# Reading a charged, polar groove: binder design against an archaeal LAGLIDADG protein

The target is a homing endonuclease LAGLIDADG domain-containing protein from Archaea, a relative of enzymes that cut DNA at specific sites. The chosen surface poses a mixed chemical problem. Arg69, Arg76 and Lys81 bring positive charge, Glu45 brings a lone negative one, and between them lie histidines, small polar residues, exposed backbone and a few greasy patches such as Ile47, Ile80 and Val85. A binder must answer the charges without leaving the rest uncovered.

The binder is a 92-residue minibinder that lays strands and loops across this site. Structures and outcomes here are all computed: they reflect how good an interface is predicted to be, and no experiment backs them.

Target sequence: MWVNGLHDPTGRPNRFRPNPSPELAYVIGVILGDGNLNIHGYNAEIILAVTDHDFAEEFSRCLAIVLQRDHPYTVRWHAIKNRWVVQGSSVLLYNVLHRDWRSFKKWIEHCDKCTASYLKAFYDGEGCVSGRRLTVANTDRELLLYAKSIC

Starting binder sequence: MSDDDDYPYTITLERDHDDDGRYFYKAYIEFEDPSLEDQDIEIGEPSPDRAYVYFPDMGFLNIYIPDRGESEEEVKARARRLVRRFLRRLRQ

Modelled complex:
Amino acid sequence: MWVNGLHDPTGRPNRFRPNPSPELAYVIGVILGDGNLNIHGYNAEIILAVTDHDFAEEFSRCLAIVLQRDHPYTVRWHAIKNRWVVQGSSVLLYNVLHRDWRSFKKWIEHCDKCTASYLKAFYDGEGCVSGRRLTVANTDRELLLYAKSIC
Amino acid sequence: MSDDDDYPYTITLERDHDDDGRYFYKAYIEFEDPSLEDQDIEIGEPSPDRAYVYFPDMGFLNIYIPDRGESEEEVKARARRLVRRFLRRLRQ
Repeated sequence: MWVNGLHDPTGRPNRFRPNPSPELAYVIGVILGDGNLNIHGYNAEIILAVTDHDFAEEFSRCLAIVLQRDHPYTVRWHAIKNRWVVQGSSVLLYNVLHRDWRSFKKWIEHCDKCTASYLKAFYDGEGCVSGRRLTVANTDRELLLYAKSIC
Repeated sequence: MSDDDDYPYTITLERDHDDDGRYFYKAYIEFEDPSLEDQDIEIGEPSPDRAYVYFPDMGFLNIYIPDRGESEEEVKARARRLVRRFLRRLRQ
């Protein structure tokens, strides 16, 4: 019987904590909005697929900074899906982001810039007029109330 | 006879590194035929030391290829072999 909280069953530390930053807050806002997390074995993808190229470019920049990459991830047009796609790879960041959104409050509220970056990403994902209805039906009601409370 | 001739696709490469700093190529595959997208098929077992294939839910077909110092042409050739195996699985 393994001891709860000492390490995950894969042998990786479960205490990975990225530093607070506006870029991390932006990534959190994307993932809680339009973004997607996918994992398969030792490869985890942190993905945004959207029609707004500027949104995809900003996510690419922020994601690369959070993951400490030398350059932004390539923003690629997927002709069949009619979306700009950004796919970054990290199991450790996946594990951080694949948690209850309430655990992100310290990162989101770290400073005014972090809060502003989170809100920009979150509402850009939920409020995009280029092909999405403005709706709260796809989002946890408590999460929307939280976003309103930190404005 | 190449599977490429029967199922046109493009390959683009992006060099990245994992959380441990090991370099790899991600080969992005885009098929012309929409019926080849979003398949529930994988080739190879995921490993930091081996090439493998899977389809993420929202993205491109993801081909992970460890960087062993090969040229990009050699990396693309490895990716094409994996695409051929993927296409064979679809026909079964």

The starting binder is the first template. Each mutant is compared with the current template, and replaces it only if it is predicted to bind better.

## The Ser90 edge and the strand near Glu45

The first mutant combines Asp19Ser and Glu37Arg. In the template, Asp19 sits in a loop after strand 1, where its side chain hydrogen-bonds to the target's Ser90 and to the backbone of Val91 and Leu92. Glu37, in another loop, hydrogen-bonds to the target's His78 and packs against Ile80. The double mutant is predicted to weaken binding greatly, so the template stays. The model cannot settle on a way for it to sit, so there are no new contacts to read. Both mutations remove an acid that was making hydrogen bonds, which probably hurts, but their shares cannot be separated.

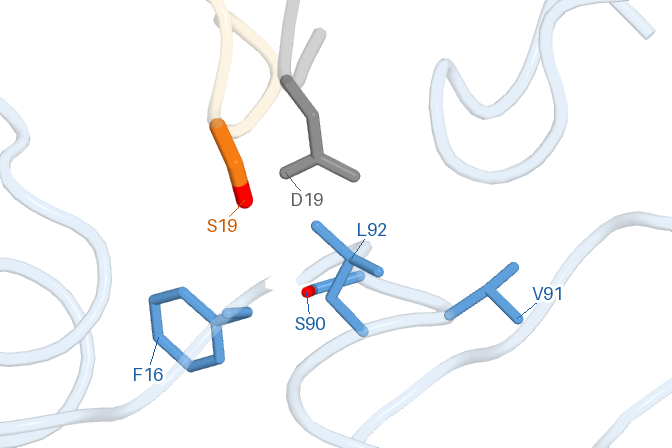
Asp19Ser, with the old side chain in gray, the new one in orange and target residues Phe16, Ser90, Val91 and Leu92 in blue. Dashes in these pictures mark polar contacts in a single prediction; the text counts only contacts that most of the models share.

Next come Lys26Gln and Asp33Leu. Lys26, on strand 2, forms a salt bridge with the target's Glu45 and hydrogen-bonds to Ser89 and to the backbone of Gln87. Asp33, in a loop, only grazes Ile80. This mutant is far less likely to bind, by the model, and the template is kept. Gln26 now hydrogen-bonds to the target's Asn43 instead, and Leu33 finds no lasting partner. Binder residue His17 also loses its contacts with Arg69, while Glu14 gains a salt bridge there. The lost charge pair with Glu45 is an obvious suspect, but these contacts alone don't account for so large a drop.

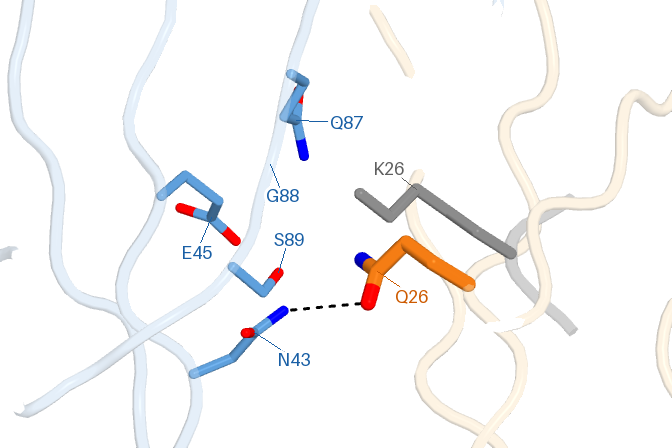
Lys26Gln, with target residues Asn43, Glu45, Gln87, Gly88 and Ser89.

Lys26 changes again in the next mutant, this time as Lys26Glu, together with Asp57Asn. Asp57, in a loop, lightly touches the target's Asn38. Despite the reversed charge at position 26, the pair is predicted to be harmless, with binding about level, and the template does not change. Glu26 now sits near the target's Glu45, like charge facing like, while the backbone of Asn57 hydrogen-bonds to Asn38. Glu14 also picks up a salt bridge with Arg69. These gains may offset the poor charge match. The result also suggests that losing the Lys26 salt bridge is not, by itself, enough to explain the previous mutant.

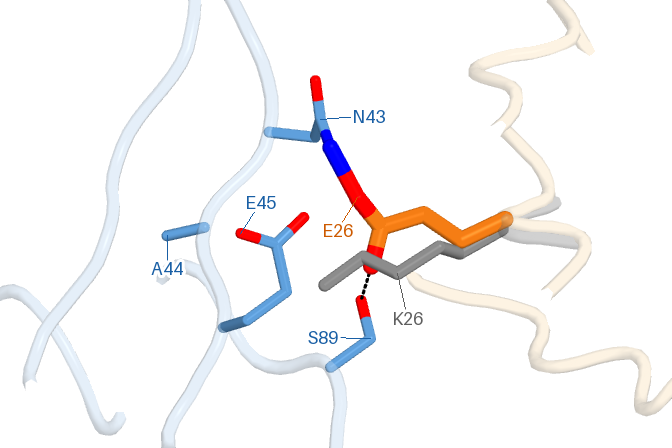
Lys26Glu, the old binder laid onto the new pose, with target residues Asn43, Ala44, Glu45 and Ser89.

## Ile80, His40 and Arg69

Phe31Tyr and Gly59His come together next. Phe31, on strand 2, brushes the target's Ile80; Gly59, on strand 4, lightly touches several residues, including His78 and Lys81. Predicted binding is essentially unchanged, and the template stays in place. The binder shifts. Tyr31 still only brushes Ile80, while His59 packs against it. In exchange, Pro34 and Glu37 lose their own packing on Ile80. One contact seems to have been traded for others, which would fit the flat result.

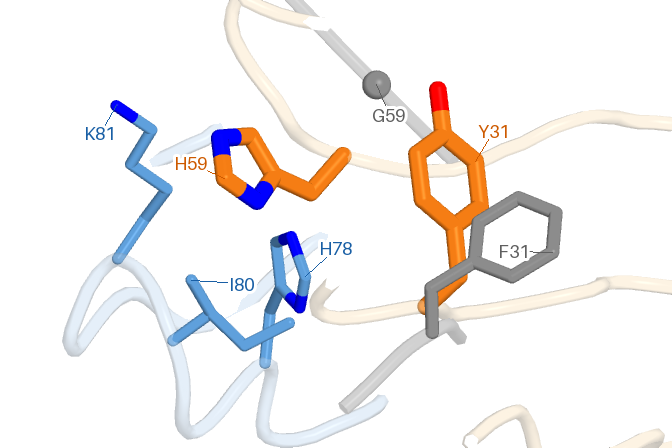
Gly59His and Phe31Tyr, the old binder laid onto the new pose, with target residues His78, Ile80 and Lys81.

Glu14Gln and Asp19Gln are paired in the next mutant. Glu14, on strand 1, packs against the target's Tyr73 and hydrogen-bonds to Thr74, both side chain and backbone. Asp19 holds the Ser90 to Leu92 edge as before. The model expects a large loss of binding, and the template is retained. The pose shifts: Gln14 hydrogen-bonds to Tyr73 and to the backbone of Ser89, while Gln19 merely grazes Ile39, leaving its old edge behind. Glutamine is longer than aspartate and uncharged, so it is probably a poor stand-in at position 19, though the change at 14 may contribute too.

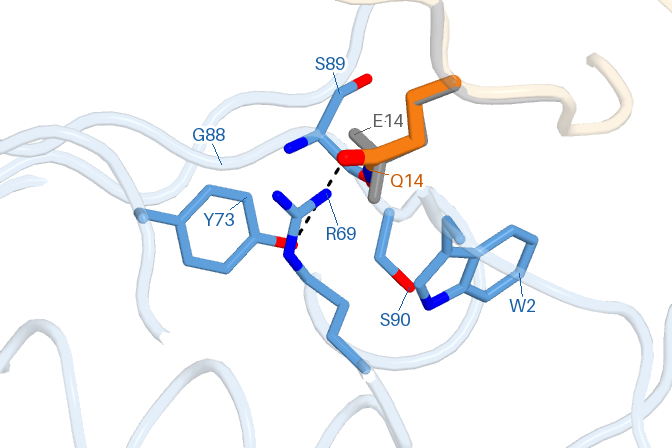
Glu14Gln, the old binder laid onto the new pose, with target residues Trp2, Arg69, Tyr73, Gly88, Ser89 and Ser90.

Glu42Tyr and Pro56Gly follow. Glu42, in a loop, hydrogen-bonds to and packs on the target's His40. Pro56, on strand 3, packs on Asn38 and Ile47. Together the mutations are predicted to be harmless, and the template carries on unchanged. The new Tyr42 of the binder still packs on His40, and the backbone of Gly56 hydrogen-bonds to Lys81. Tyrosine's aromatic ring probably makes up for much of what the glutamate gave against the histidine.

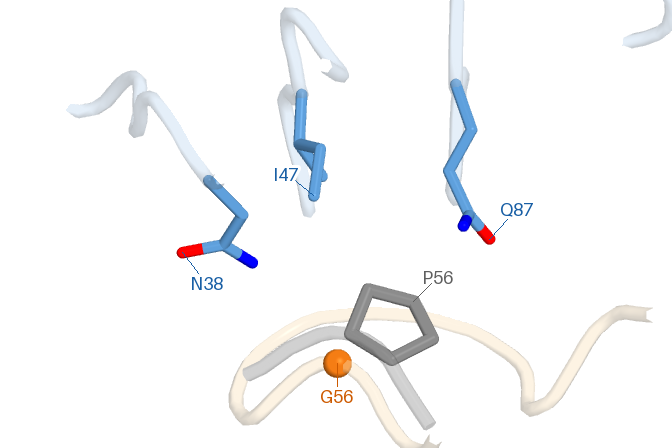
Pro56Gly, with target residues Asn38, Ile47 and Gln87.

In the next mutant, Leu13Lys joins Asp33Ser. Leu13, on strand 1, lightly touches the target's Arg76, and Asp33 grazes Ile80. Neither residue does much in the template, yet the mutant is predicted to be strongly harmful, and the template stays. No dependable pose emerges, so its contacts cannot be read. A lysine close to Arg76 would set two positive charges against each other, which may be part of the problem.

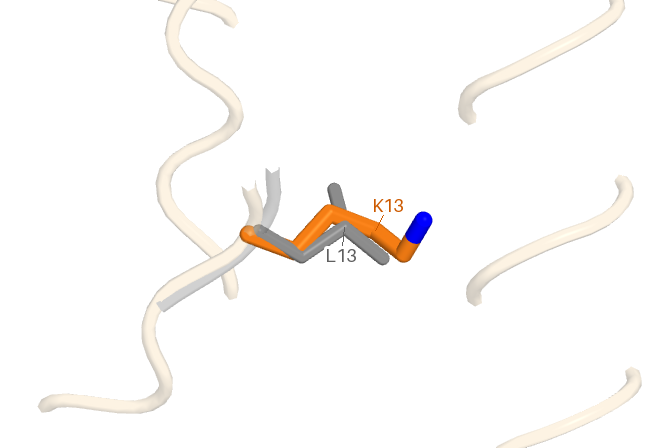
Leu13Lys, where no target residue is close enough to be drawn.

Asp16Ile and Glu37Gln are tried next. Asp16, on strand 1, forms a salt bridge with the target's Arg69 and hydrogen-bonds to Tyr73, packing on both. Glu37 again contacts His78 and Ile80. By the model, this mutant is much less likely to bind, and the template holds. Once more, the binder has no reliable placement. Isoleucine can neither pair with Arg69 nor hydrogen-bond through its side chain, a likely cost, though Glu37Gln cannot be cleared of blame.

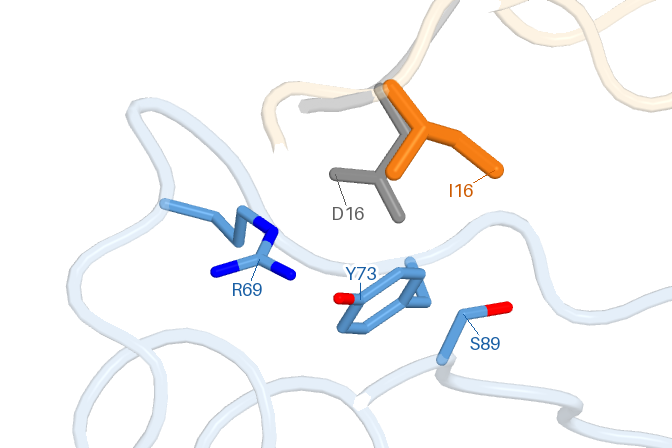
Asp16Ile, the variant laid onto the earlier design's pose, with target residues Arg69, Tyr73 and Ser89.

## From Tyr42 to Lys81

Asp19Ser returns, now with Tyr28Arg. Asp19 has the same role as before. Tyr28, on strand 2, packs on the target's Arg76 and Gln87 and hydrogen-bonds to the backbone of Gln87. A steep loss of binding is predicted, so the template remains. The binder shifts, Ser19 ends up against the target's Tyr42, and Arg28 packs on Gln87 while lying near Arg76. That pairing of like charges probably hurts, on top of the lost Asp19 contacts.

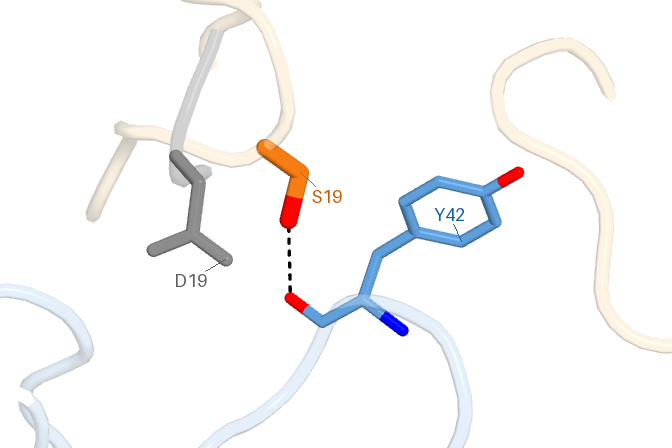
Asp19Ser, the old binder laid onto the new pose, with target residue Tyr42.

Arg15Trp and Glu42Arg make up the next mutant. Arg15, on strand 1, barely reaches the target's His71, while Glu42 contacts His40. Predicted binding stays level, and so does the template. In a shifted pose, the backbone of Trp15 hydrogen-bonds to Arg69, and Arg42 only skims His40. Glu30 gains a hydrogen bond to His78, but Asp16 loses its contacts with Tyr73. These exchanges appear to balance out.

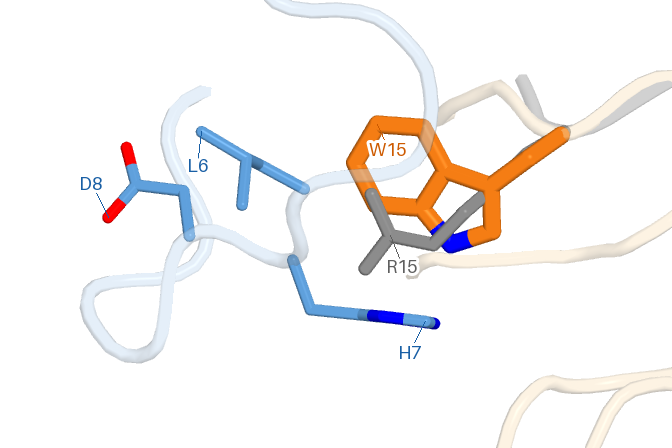
Arg15Trp, the old binder laid onto the new pose, with target residues Leu6, His7 and Asp8.

Then Asp19Asn is combined with Asp38Asn. Asp19 grips the Ser90 edge, and Asp38, in a loop, forms a salt bridge with the target's Lys81. The pair is predicted to weaken binding, plainly but less severely than the earlier Asp19 mutants, and the template is kept. Asn19 turns to Phe16 and the backbone of Leu67, while Asn38 only touches Lys81. The binder's neighboring Asp18 moves in to hydrogen-bond with Ser90 and the backbone of Val91. That partial cover may be why the loss is milder.

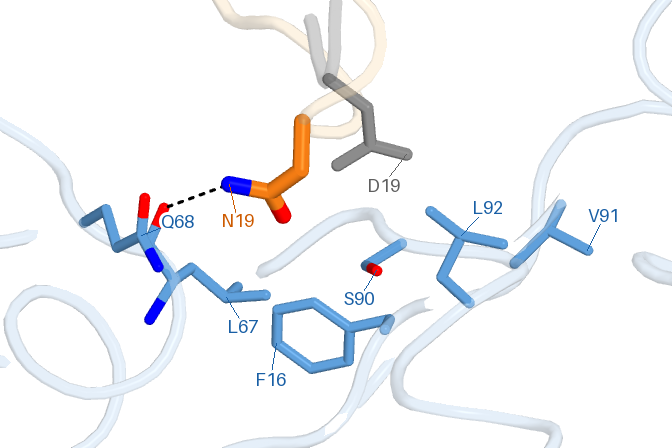
Asp19Asn, with target residues Phe16, Leu67, Gln68, Ser90, Val91 and Leu92.

## Arg76 and His78

Arg15Tyr and Glu30Asp come next. Arg15 barely reaches His71, and Glu30, on strand 2, lightly touches the target's Trp77, His78 and Ala79. This mutant is predicted to strengthen binding, and it becomes the new template, now carrying Tyr15 and Asp30. Asp30 forms a salt bridge with Arg76, packs on it, and hydrogen-bonds to His78. The backbone of Tyr15 bonds to Arg69, as that of Trp15 did. Elsewhere, Glu37 gains a salt bridge with Lys81, while Asp16 loses its contacts with Tyr73. The new charge pair with Arg76 is the likeliest source of the gain, although the two mutations were never tested apart.

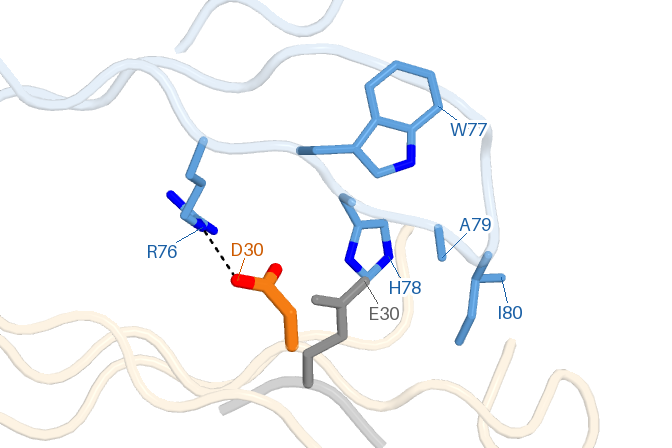
Glu30Asp, with target residues Arg76, Trp77, His78, Ala79 and Ile80.

Against this new template, Arg22Gln and Asp30Tyr are introduced together. Arg22, on strand 2, only skims the target's Gly5; Asp30 holds Arg76 and His78. The mutant is predicted to be very harmful, so the template stays. Neither new side chain keeps a steady contact, and the binder shifts. Tyrosine has no charge to offer Arg76, which probably accounts for part of the loss.

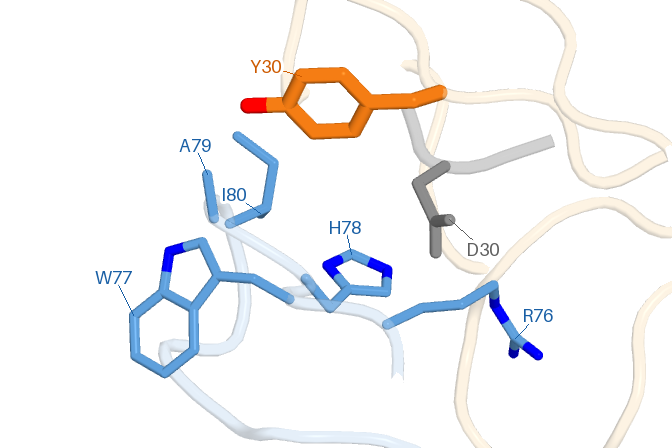
Asp30Tyr, with target residues Arg76, Trp77, His78, Ala79 and Ile80.

Position 30 changes again in Glu14Trp plus Asp30Leu. Glu14 hydrogen-bonds to the side chain and backbone of the target's Thr74, and Asp30 plays the same part as before. The model again predicts a large drop, and the template survives. Trp14 packs broadly over His71, Tyr73 and Thr74, and Leu30 packs on His78. Added packing evidently does not make up for what is lost, probably because two acids have gone from a positively charged area.

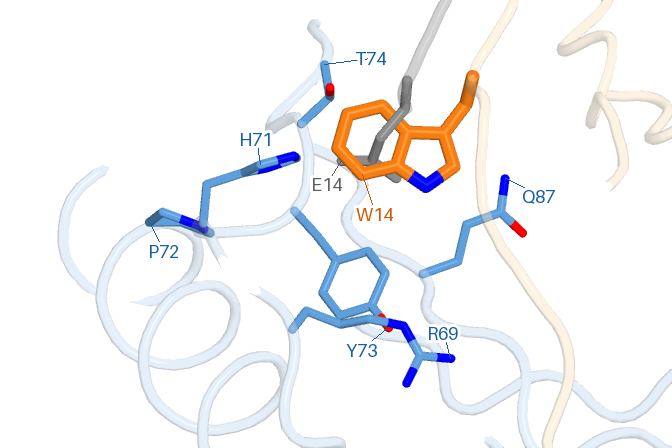
Glu14Trp, with target residues Arg69, His71, Pro72, Tyr73, Thr74 and Gln87.

## The strands facing Val85 and Gln87

Pro56Gln and Phe60Trp are the next pair. In the current template, Pro56 has no steady contact, and Phe60, on strand 4, packs on the target's His78, Val85 and Gln87. Binding is predicted to improve, and this mutant takes over as the template, adding Gln56 and Trp60 to Tyr15 and Asp30. Trp60 packs on Arg76, His78 and Val85 and hydrogen-bonds to Gln87, whereas Gln56 makes only light contacts. Tryptophan is a larger aromatic that can also hydrogen-bond, so it is the likelier contributor, though the pair was not split.

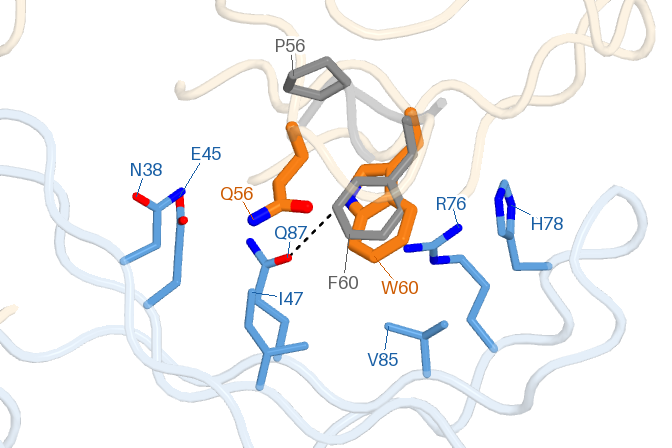
Phe60Trp and Pro56Gln, with target residues Asn38, Glu45, Ile47, Arg76, His78, Val85 and Gln87.

Asp19Asn now returns alongside Trp60Lys. Asp19 still holds the Ser90 to Leu92 edge, and Trp60 has the contacts just described. The mutant is far less likely to bind, by the model, and the template is unchanged. Asn19 keeps only the hydrogen bond to Ser90. Lys60 packs on His78 but sits close to Arg76, and Asp30 loses its bond to His78. Swapping an aromatic for a positive charge beside an arginine is a probable cause, with the weakened edge possibly adding to it.

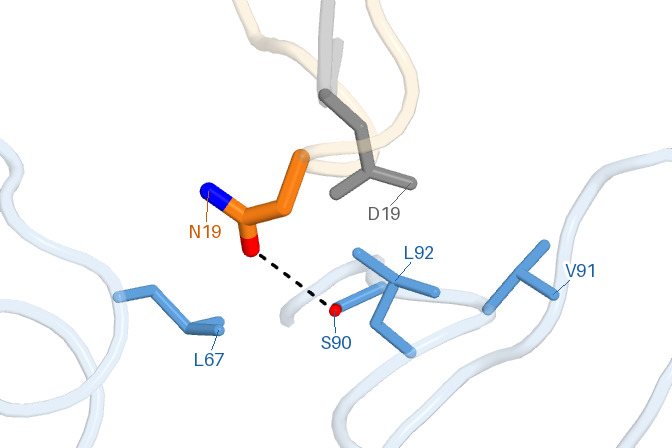
Asp19Asn, with target residues Leu67, Ser90, Val91 and Leu92.

Pro46Gln and Gln56Glu are combined next. Pro46, in a loop, packs on the target's His40, Gly41 and Tyr42, while Gln56 lightly touches residues including Asn38 and Ile47. Binding is predicted to be about the same, so the template is not replaced. Gln46 keeps only Tyr42, but Glu56 hydrogen-bonds to Asn38 and packs on it and Ile47. What one position loses, the other seems to recover.

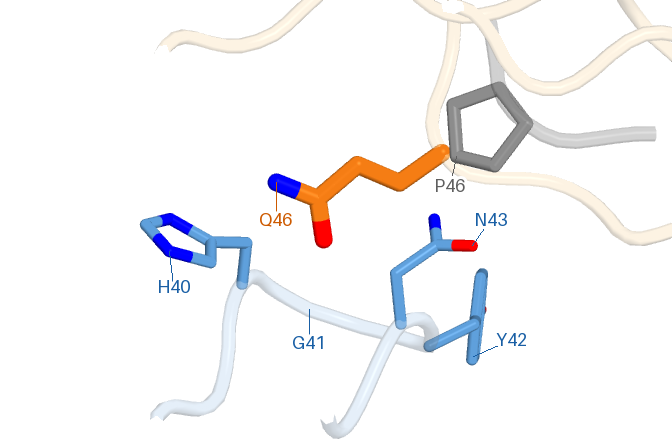
Pro46Gln, with target residues His40, Gly41, Tyr42 and Asn43.

## The whole interface

The best design is therefore the template that carries Arg15Tyr, Glu30Asp, Pro56Gln and Phe60Trp. It is predicted to bind much more strongly than the starting binder.

Final binder sequence: MSDDDDYPYTITLEYDHDDDGRYFYKAYIDFEDPSLEDQDIEIGEPSPDRAYVYFQDMGWLNIYIPDRGESEEEVKARARRLVRRFLRRLRQ

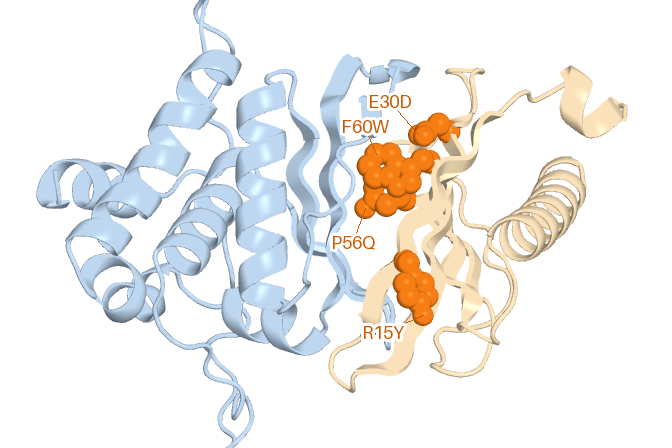
The whole final complex, with the target in pale blue, the binder in pale orange, and the side chains that differ from the start as orange spheres.

## What this target wants from a binder

The predictions favor acids placed exactly where the target offers positive charge or exposed backbone. Asp19 is the clearest case: serine, glutamine and asparagine there all came with predicted losses, whatever the partner mutation. A short acid suits the edge from Ser90 to Leu92. Asp30 answers Arg76 and His78, and replacing it with tyrosine or leucine went with large losses. Asp16 and Glu14, facing Arg69, Tyr73 and Thr74, also look worth keeping, with less certainty, since each was changed only alongside another mutation.

Near Arg76, His78, Val85 and Gln87, the predictions favor large aromatics that can also hydrogen-bond: Tyr28 and Trp60. What to avoid there is added positive charge. Lysine at 13, arginine at 28 and lysine at 60 all appeared in mutants with large predicted losses, though never alone.

Other positions look more forgiving. Position 42 took tyrosine or arginine, and position 56 took glycine or glutamate, with little predicted change. Position 26 is unresolved, since glutamate was tolerated but glutamine appeared in a poor pair. Asp33 and Glu37 are best left alone for now: every mutant that changed them fared badly, yet always with a second mutation that could share the blame.